# Side-chain swaps in a minibinder for a DUF4911 protein

The target is a bacterial DUF4911 domain-containing protein.

Target sequence: MRLAFYTMQCEKLTLKIERREISYVRNTLESYDGMALVHTIDSATALIQVYVAPGCRDMVYSILESLRREGVSIFLTAEAKN

Starting binder sequence: SEYDEIIKKLKKLLKSGGYYEAIDIVMSIFSFKQFLKLFSKFRKQGSRESAIKKVIKFIIKFLKNQ

In silico complex, binder last:
Amino acid sequence: MRLAFYTMQCEKLTLKIERREISYVRNTLESYDGMALVHTIDSATALIQVYVAPGCRDMVYSILESLRREGVSIFLTAEAKN
Amino acid sequence: SEYDEIIKKLKKLLKSGGYYEAIDIVMSIFSFKQFLKLFSKFRKQGSRESAIKKVIKFIIKFLKNQ
Repeated sequence: MRLAFYTMQCEKLTLKIERREISYVRNTLESYDGMALVHTIDSATALIQVYVAPGCRDMVYSILESLRREGVSIFLTAEAKN
Repeated sequence: SEYDEIIKKLKKLLKSGGYYEAIDIVMSIFSFKQFLKLFSKFRKQGSRESAIKKVIKFIIKFLKNQ
């Protein structure tokens, strides 16, 4: 049976960060109510995927930039809408 | 029912620990903002893994009642 009522309502970001920063970045992003959920795709290369709520894109990018200013190395490798 | 196959797949994924595949399925059929609000609520109550399980379980119960 196929999924009948299927809505792509989130944006997915793929980030490359240092392994030691994964928990910090995840906890920071997920501390904002209803904004994002983080999935670690590959811990060896520290690829994470961030599921971003509709309307929260600018806020997520602002937080990522703030983390970069703190010295966290963050590279956005892909964007997709889900 | 129309959701029986989805429910069966989500239950199997919970049992096998495939939480992110289950999240992908749920996020394709629900309002994503409301889904993330549930995650944030449960995350404050316990571990991250527990919160993910609770969201998936909540969705299974919701689908059963449709």

Every structure and binding outcome described here is computed, not measured.

## The binder's helices and the target surface

Trial 1. Gain, loss or no change from R43D+R48F?

Prediction: A large loss. The binder's Arg48, in helix 4, forms a salt bridge with target Glu30 and a hydrogen bond to the backbone of target Val38, while binder Arg43 only grazes target Asn27. The variant cannot be placed reliably on the target. Phenylalanine can make neither of Arg48's polar bonds, a plausible cause, though the two swaps are not tested separately.

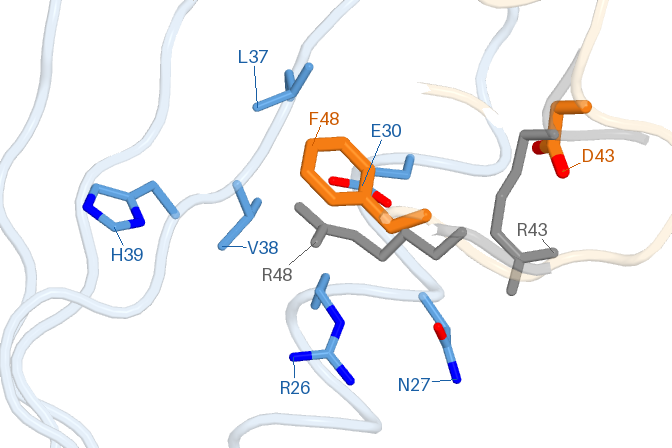
R43D+R48F laid onto the earlier pose, with old side chains gray, new ones orange and target residues, including Arg26, Asn27, Glu30 and Val38, blue. Each close-up shows one of several predicted models, with close polar atoms joined by dashes; the discussion ignores those that don't recur across predictions.

Trial 2. What happens to binding when the binder carries I6W+L36Q?

Prediction: Binding probably deteriorates sharply. Binder Leu36, in helix 3, rests against target Gly34, Ala36, Leu37 and Ala53, whereas binder Ile6 has no lasting target contact. No dependable pose emerges. A polar glutamine may suit that nonpolar patch poorly, or the bulky tryptophan may disturb the binder's fold.

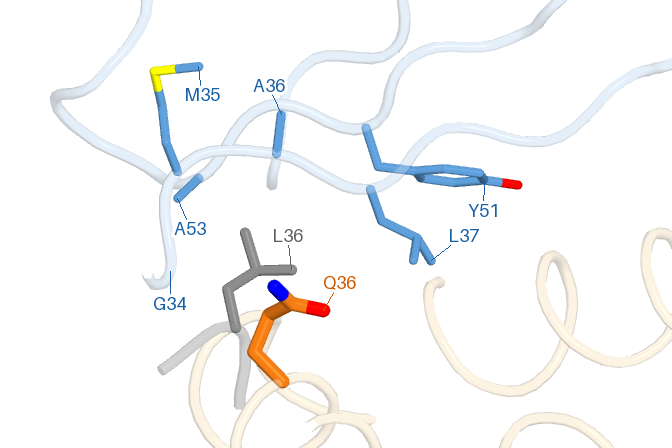
L36Q beside target Gly34, Ala36, Leu37 and Ala53.

Trial 3. How would binding shift if the binder took on I6V?

Prediction: It would probably not shift. Neither isoleucine nor valine at this helix 1 position keeps in touch with the target, and a small trim seems tolerated. The starting design remains the incumbent, the best design so far.

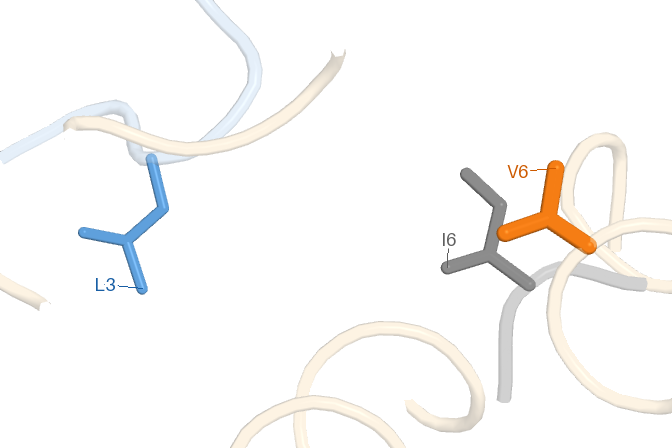
I6V shown with target Leu3.

Trial 4. Gain, loss or no change from S28K?

Prediction: A gain. In binder helix 2, Ser28 brushes target Thr7, and the lysine brushes target Tyr6 instead. Such faint contacts do not explain the improvement. S28K is carried into the incumbent.

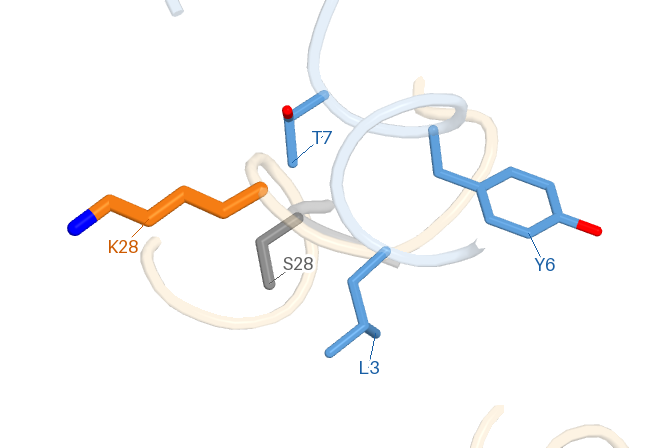
S28K with target Leu3, Tyr6 and Thr7.

## The target's N-terminal stretch and Asp33 loop

Trial 5. What happens to binding when the binder carries L63I?

Prediction: Binding probably improves. Binder Leu63, in helix 4, has no steady partner on the target, but isoleucine settles against target Leu3. Hydrogen bonds also appear elsewhere: from binder Tyr20 to the target's Val38 backbone, from the binder's Met27 backbone to target Gln9, and between the backbones of binder Lys28 and target Tyr6. The reshaped side chain may help seat the target's N-terminal stretch. L63I joins S28K in the incumbent.

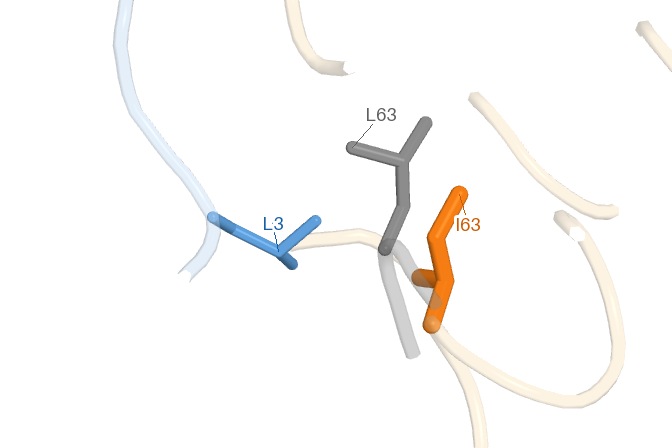
L63I beside target Leu3.

Trial 6. How would binding shift if the binder took on F30M+K44L?

Prediction: It would probably stay about level. In the binder's loop, methionine keeps Phe30's packing on target Met1 and its backbone hydrogen bond to target Gln9. Leucine gives up binder Lys44's salt bridge with target Asp33, and binder Ser40 lets go of target Asp33 and Gly34. New contacts, including a backbone bond between binder Ile29 and target Ala4, may compensate. Neither swap is kept.

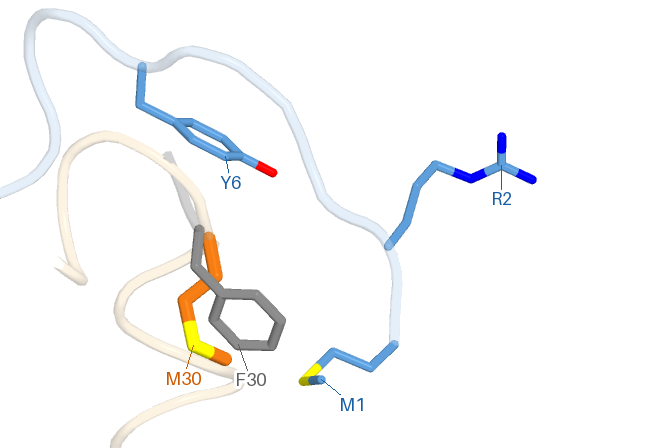
F30M with target Met1, Arg2 and Tyr6.

Trial 7. Gain, loss or no change from Y3L+F30D?

Prediction: A loss. Binder Tyr3, in helix 1, leans on target Leu3, a contact the leucine does not hold here. Binder Asp30 touches target Arg2 instead of Met1, and the binder's backbone at positions 27, 30 and 32 stops bonding to target Gln9. A charge may fit this loop badly, but either swap could be responsible. The incumbent stands.

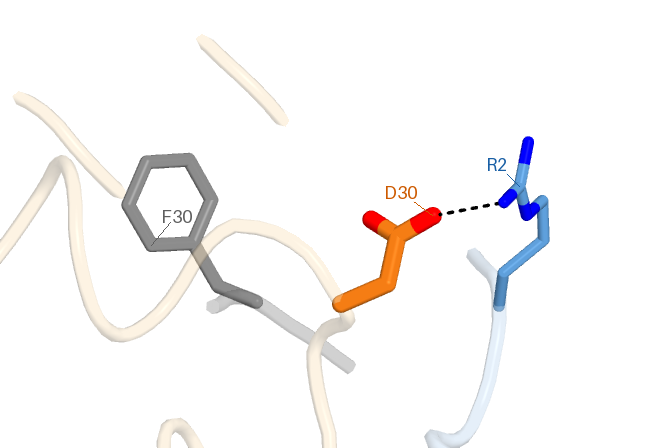
F30D near target Arg2, with the old binder laid onto the new pose.

Trial 8. What happens to binding when the binder carries Q66F?

Prediction: Binding probably deteriorates greatly. The binder's C-terminal Gln66 lies against target Leu3, and phenylalanine reaches target Arg2 as well. Binder Arg43 even gains a salt bridge with target Glu30. Yet the hydrogen bonds that arrived with L63I disappear, suggesting that the ring draws the target's N-terminal stretch into a less favorable arrangement. The swap is dropped.

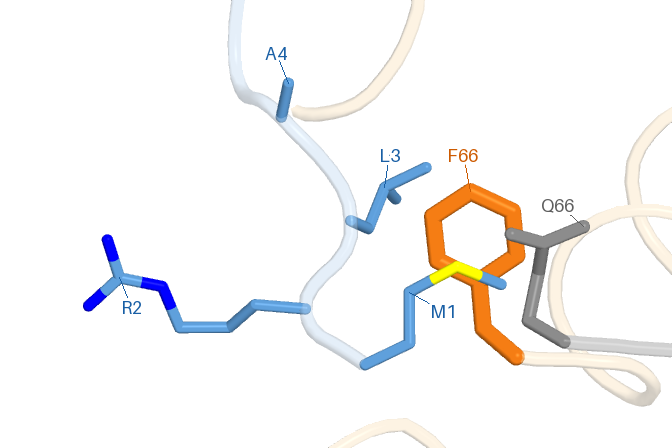
Q66F with target Met1, Arg2, Leu3 and Ala4.

Trial 9. How would binding shift if the binder took on K44R?

Prediction: It would probably not shift. Arginine preserves the positive charge in binder helix 3 and the salt bridge with target Asp33. Binder Tyr20 loses its hydrogen bond to target Val38 at no evident cost, hinting that this bond matters little. The incumbent keeps Lys44.

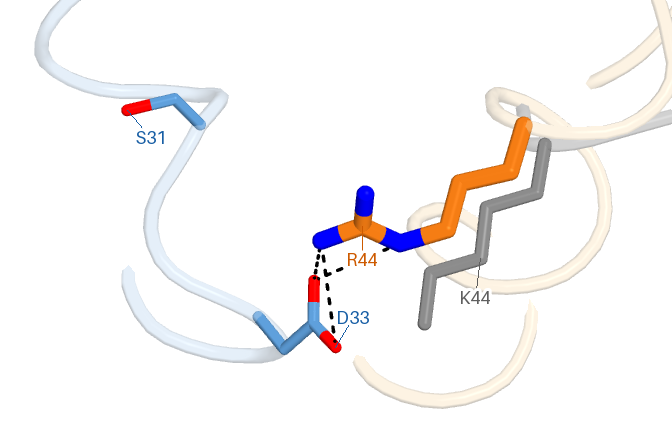
K44R with target Ser31 and Asp33.

## Binder helices 2 and 3, their connecting loop and its surroundings

Trial 10. Gain, loss or no change from F30L?

Prediction: A large loss. Binder Phe30 sits against target Met1 and bonds through its backbone to target Gln9; with leucine, the complex has no trustworthy pose. Methionine is tolerated here alongside K44L, so a ring may not be essential. Leucine's shorter, branched shape may support the loop poorly. Phe30 stays.

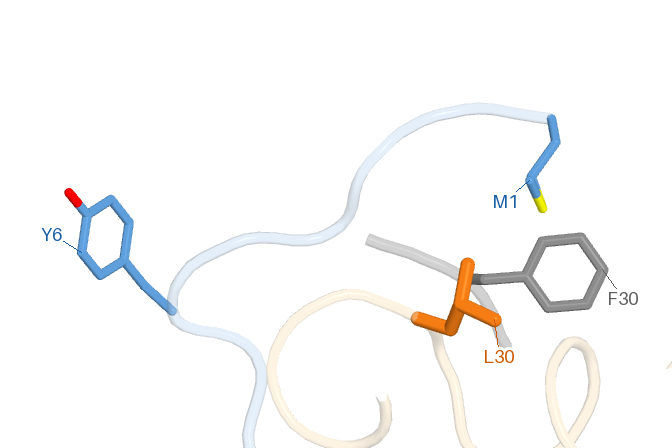
F30L with target Met1 and Tyr6.

Trial 11. What happens to binding when the binder carries F32L+Q34D?

Prediction: Binding probably deteriorates. Binder Phe32, in helix 3, covers target Gln9, Cys10, Tyr51 and Ala53. Leucine retains much of that packing but loses Gln9, backbone hydrogen bond included, while binder position 34 touches target Met1 either way. The pose shifts, and binder Asp24 loses its salt bridge with target Lys12. The smaller side chain or the new charge could be the cause, and neither is kept.

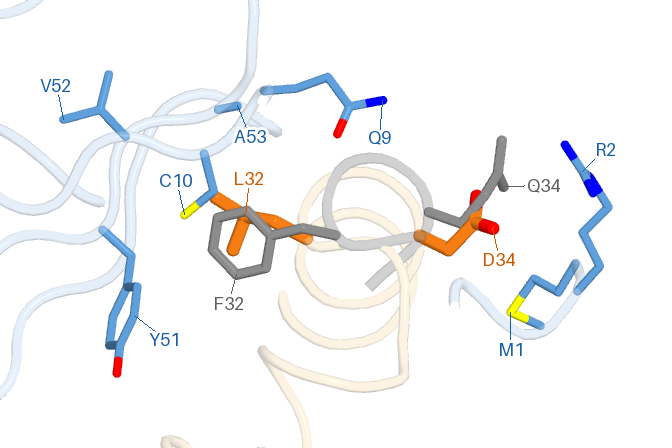
F32L+Q34D with target Met1, Gln9, Cys10, Tyr51 and Ala53.

Trial 12. How would binding shift if the binder took on Y3L alone?

Prediction: It would likely weaken. This time leucine does meet target Leu3, as tyrosine does, but the backbones of binder Met27 and Phe30 lose their bonds to target Gln9. The larger ring may help hold this region in place, and its removal could account for some of the loss in trial 7. The incumbent keeps Tyr3.

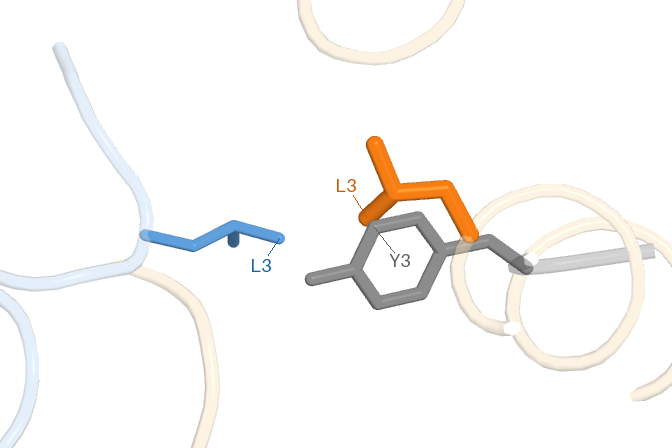
Y3L beside target Leu3.

Trial 13. Gain, loss or no change from I29A?

Prediction: A large loss. Binder Ile29, at the end of helix 2, only skims target Leu3, Ala4 and Tyr6. Alanine's contacts are similarly faint, with target Phe5 replacing Tyr6, but the hydrogen bonds from binder Tyr20, Met27 and Lys28 vanish. The side chain's bulk may help position its neighbors. The swap is discarded.

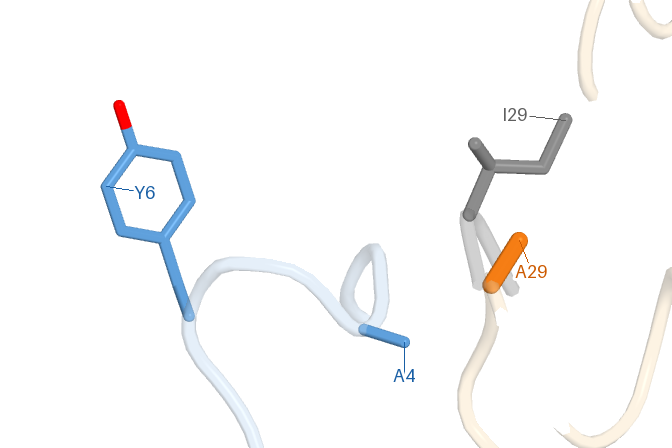
I29A with target Ala4 and Tyr6.

Trial 14. What happens to binding when the binder carries I29L+I63V?

Prediction: Binding probably falls steeply. Binder Leu29 lightly touches target Leu3, Ala4 and Phe5, and binder Val63 still meets target Leu3. Although both swaps are conservative, the same hydrogen bonds are lost as with I29A, which suggests that this region is sensitive to exact shape. The incumbent is unchanged.

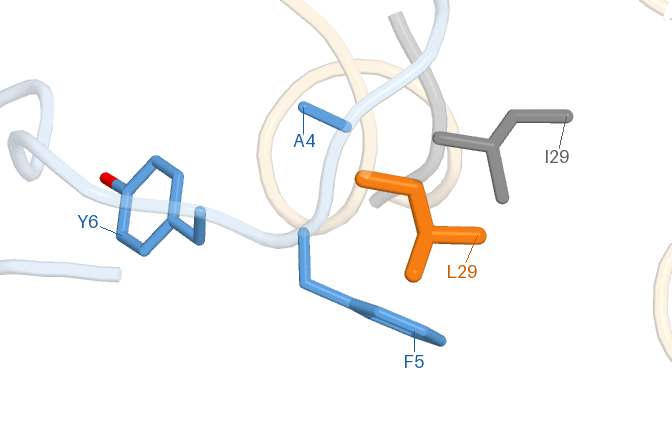
I29L with target Ala4, Phe5 and Tyr6.

Trial 15. How would binding shift if the binder took on I29L alone?

Prediction: It would likely weaken. The leucine just grazes target Leu3 and Met8, and binder Tyr20, Met27 and Lys28 again lose their hydrogen bonds. The setback is smaller than in trial 14, implying that shortening binder Ile63 adds harm there. The incumbent retains both isoleucines.

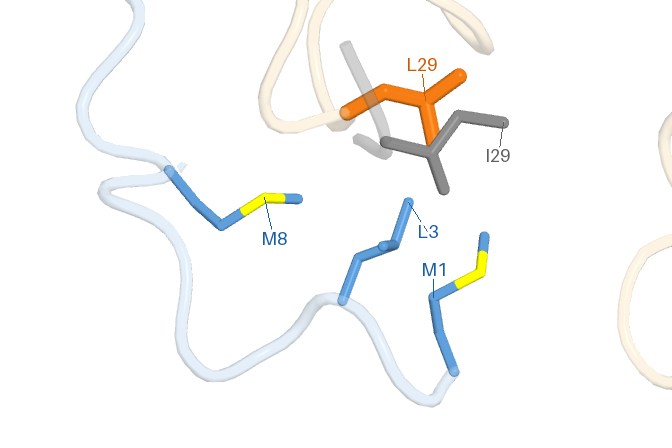
I29L with target Met1, Leu3 and Met8, the old binder laid onto the new pose.

Trial 16. Gain, loss or no change from F32W?

Prediction: A loss. Tryptophan keeps binder Phe32's backbone bond to target Gln9 and its packing on Gln9, Cys10 and Tyr51, but no longer rests on target Ala53. Binder Tyr20 also loses its bond to target Val38. The larger ring may fit this site less snugly, and it is not adopted.

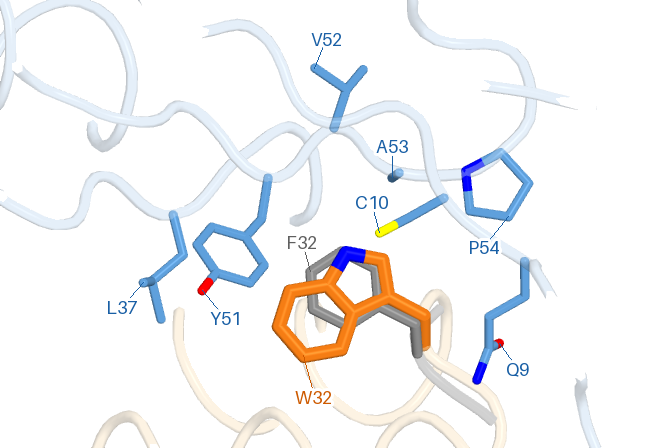
F32W with target Gln9, Cys10, Tyr51 and Ala53.

Trial 17. What happens to binding when the binder carries I29M?

Prediction: Binding probably deteriorates severely. Methionine replaces the isoleucine's glancing contacts with packing on target Phe5, and binder Met27 picks up target Glu11 and Lys12. However, the hydrogen bonds from binder Tyr20, Met27 and Lys28 are gone once more. The added packing seems a poor trade for that arrangement, and the incumbent stands.

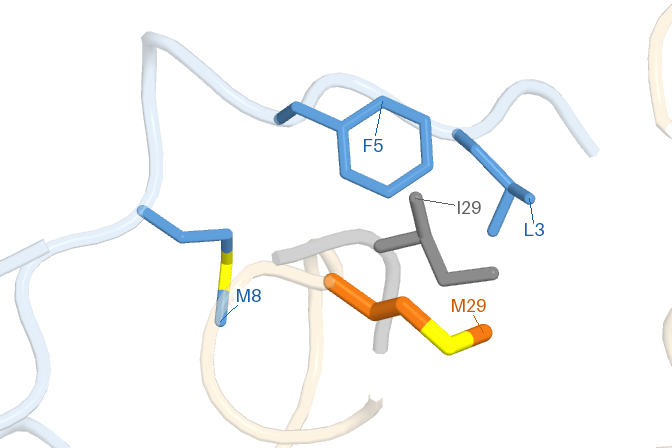
I29M with target Leu3, Phe5 and Met8, the old binder laid onto the new pose.

Trial 18. How would binding shift if the binder took on Y20F+I29Y?

Prediction: It would probably strengthen greatly. Binder Tyr20, in helix 2, touches target His39 and bonds to the Val38 backbone. Phenylalanine forgoes that bond and spreads across target Leu37, Val38, His39 and Tyr51, a largely nonpolar surface that may prefer a ring without a hydroxyl. Binder Tyr29 rests on target Leu3 and, unlike the other replacements there, leaves the backbone bonds of binder Met27 and Lys28 intact.

Binder Asp24, Phe35 and Leu36 add packing on target Tyr51, Leu37 and Met35 respectively, while binder Phe62 leaves target Met1. Neither swap is tried alone, so the credit cannot be divided. Both enter the incumbent.

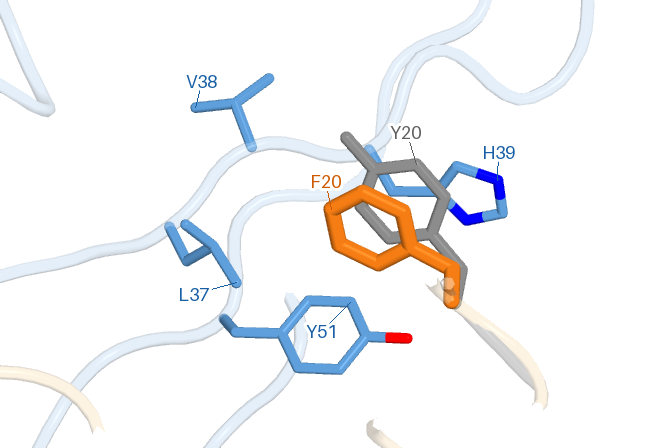
Y20F with target Leu37, Val38, His39 and Tyr51.

## The interface as a whole

The best design overall carries Y20F+S28K+I29Y+L63I. It is predicted to bind far better than the starting design, and its interface is modelled with confidence.

Final binder sequence: SEYDEIIKKLKKLLKSGGYFEAIDIVMKYFSFKQFLKLFSKFRKQGSRESAIKKVIKFIIKFIKNQ

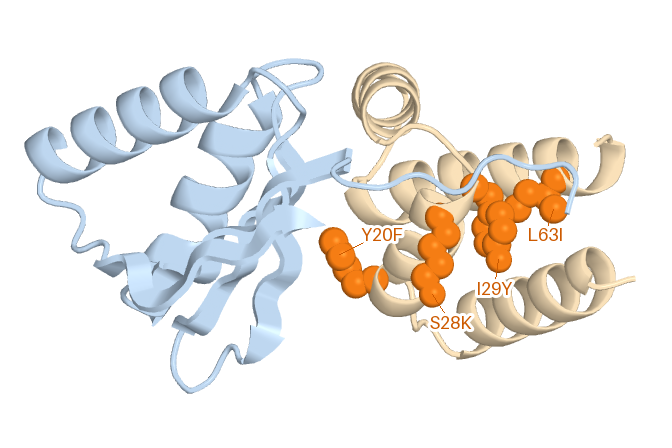
The whole final complex, with the target pale blue, the binder pale orange and the side chains that differ from the start as orange spheres.

The predictions favor a binder that covers the target's surface around Leu37 and Tyr51 with nonpolar side chains, here Phe20, Met27, Phe32, Phe35, Leu36 and Phe39. At binder position 32, phenylalanine fares better than tryptophan, or than leucine paired with Q34D. Around this patch, the favored design matches charges: binder Asp24 with target Lys12, binder Arg48 with target Glu30, and binder Lys44 with target Asp33, though that last pairing appears replaceable.

Along the target's N-terminal stretch, the predictions favor binder Tyr3, Ile63 and, together with Phe20, Tyr29 gathered around target Leu3. They also favor lysine over serine at binder position 28, and phenylalanine or possibly methionine at 30. In the best design, the binder's backbone in this region hydrogen-bonds to target Tyr6 and Gln9.

The predictions disfavor leucine at binder positions 3 and 30, phenylalanine at 66, and alanine, leucine or methionine at 29. R48F, L36Q, F30D and I63V are also suspect, though each is seen only in a pair. Above all, they warn against extra packing that comes at the expense of the backbone bonds to target Tyr6 and Gln9.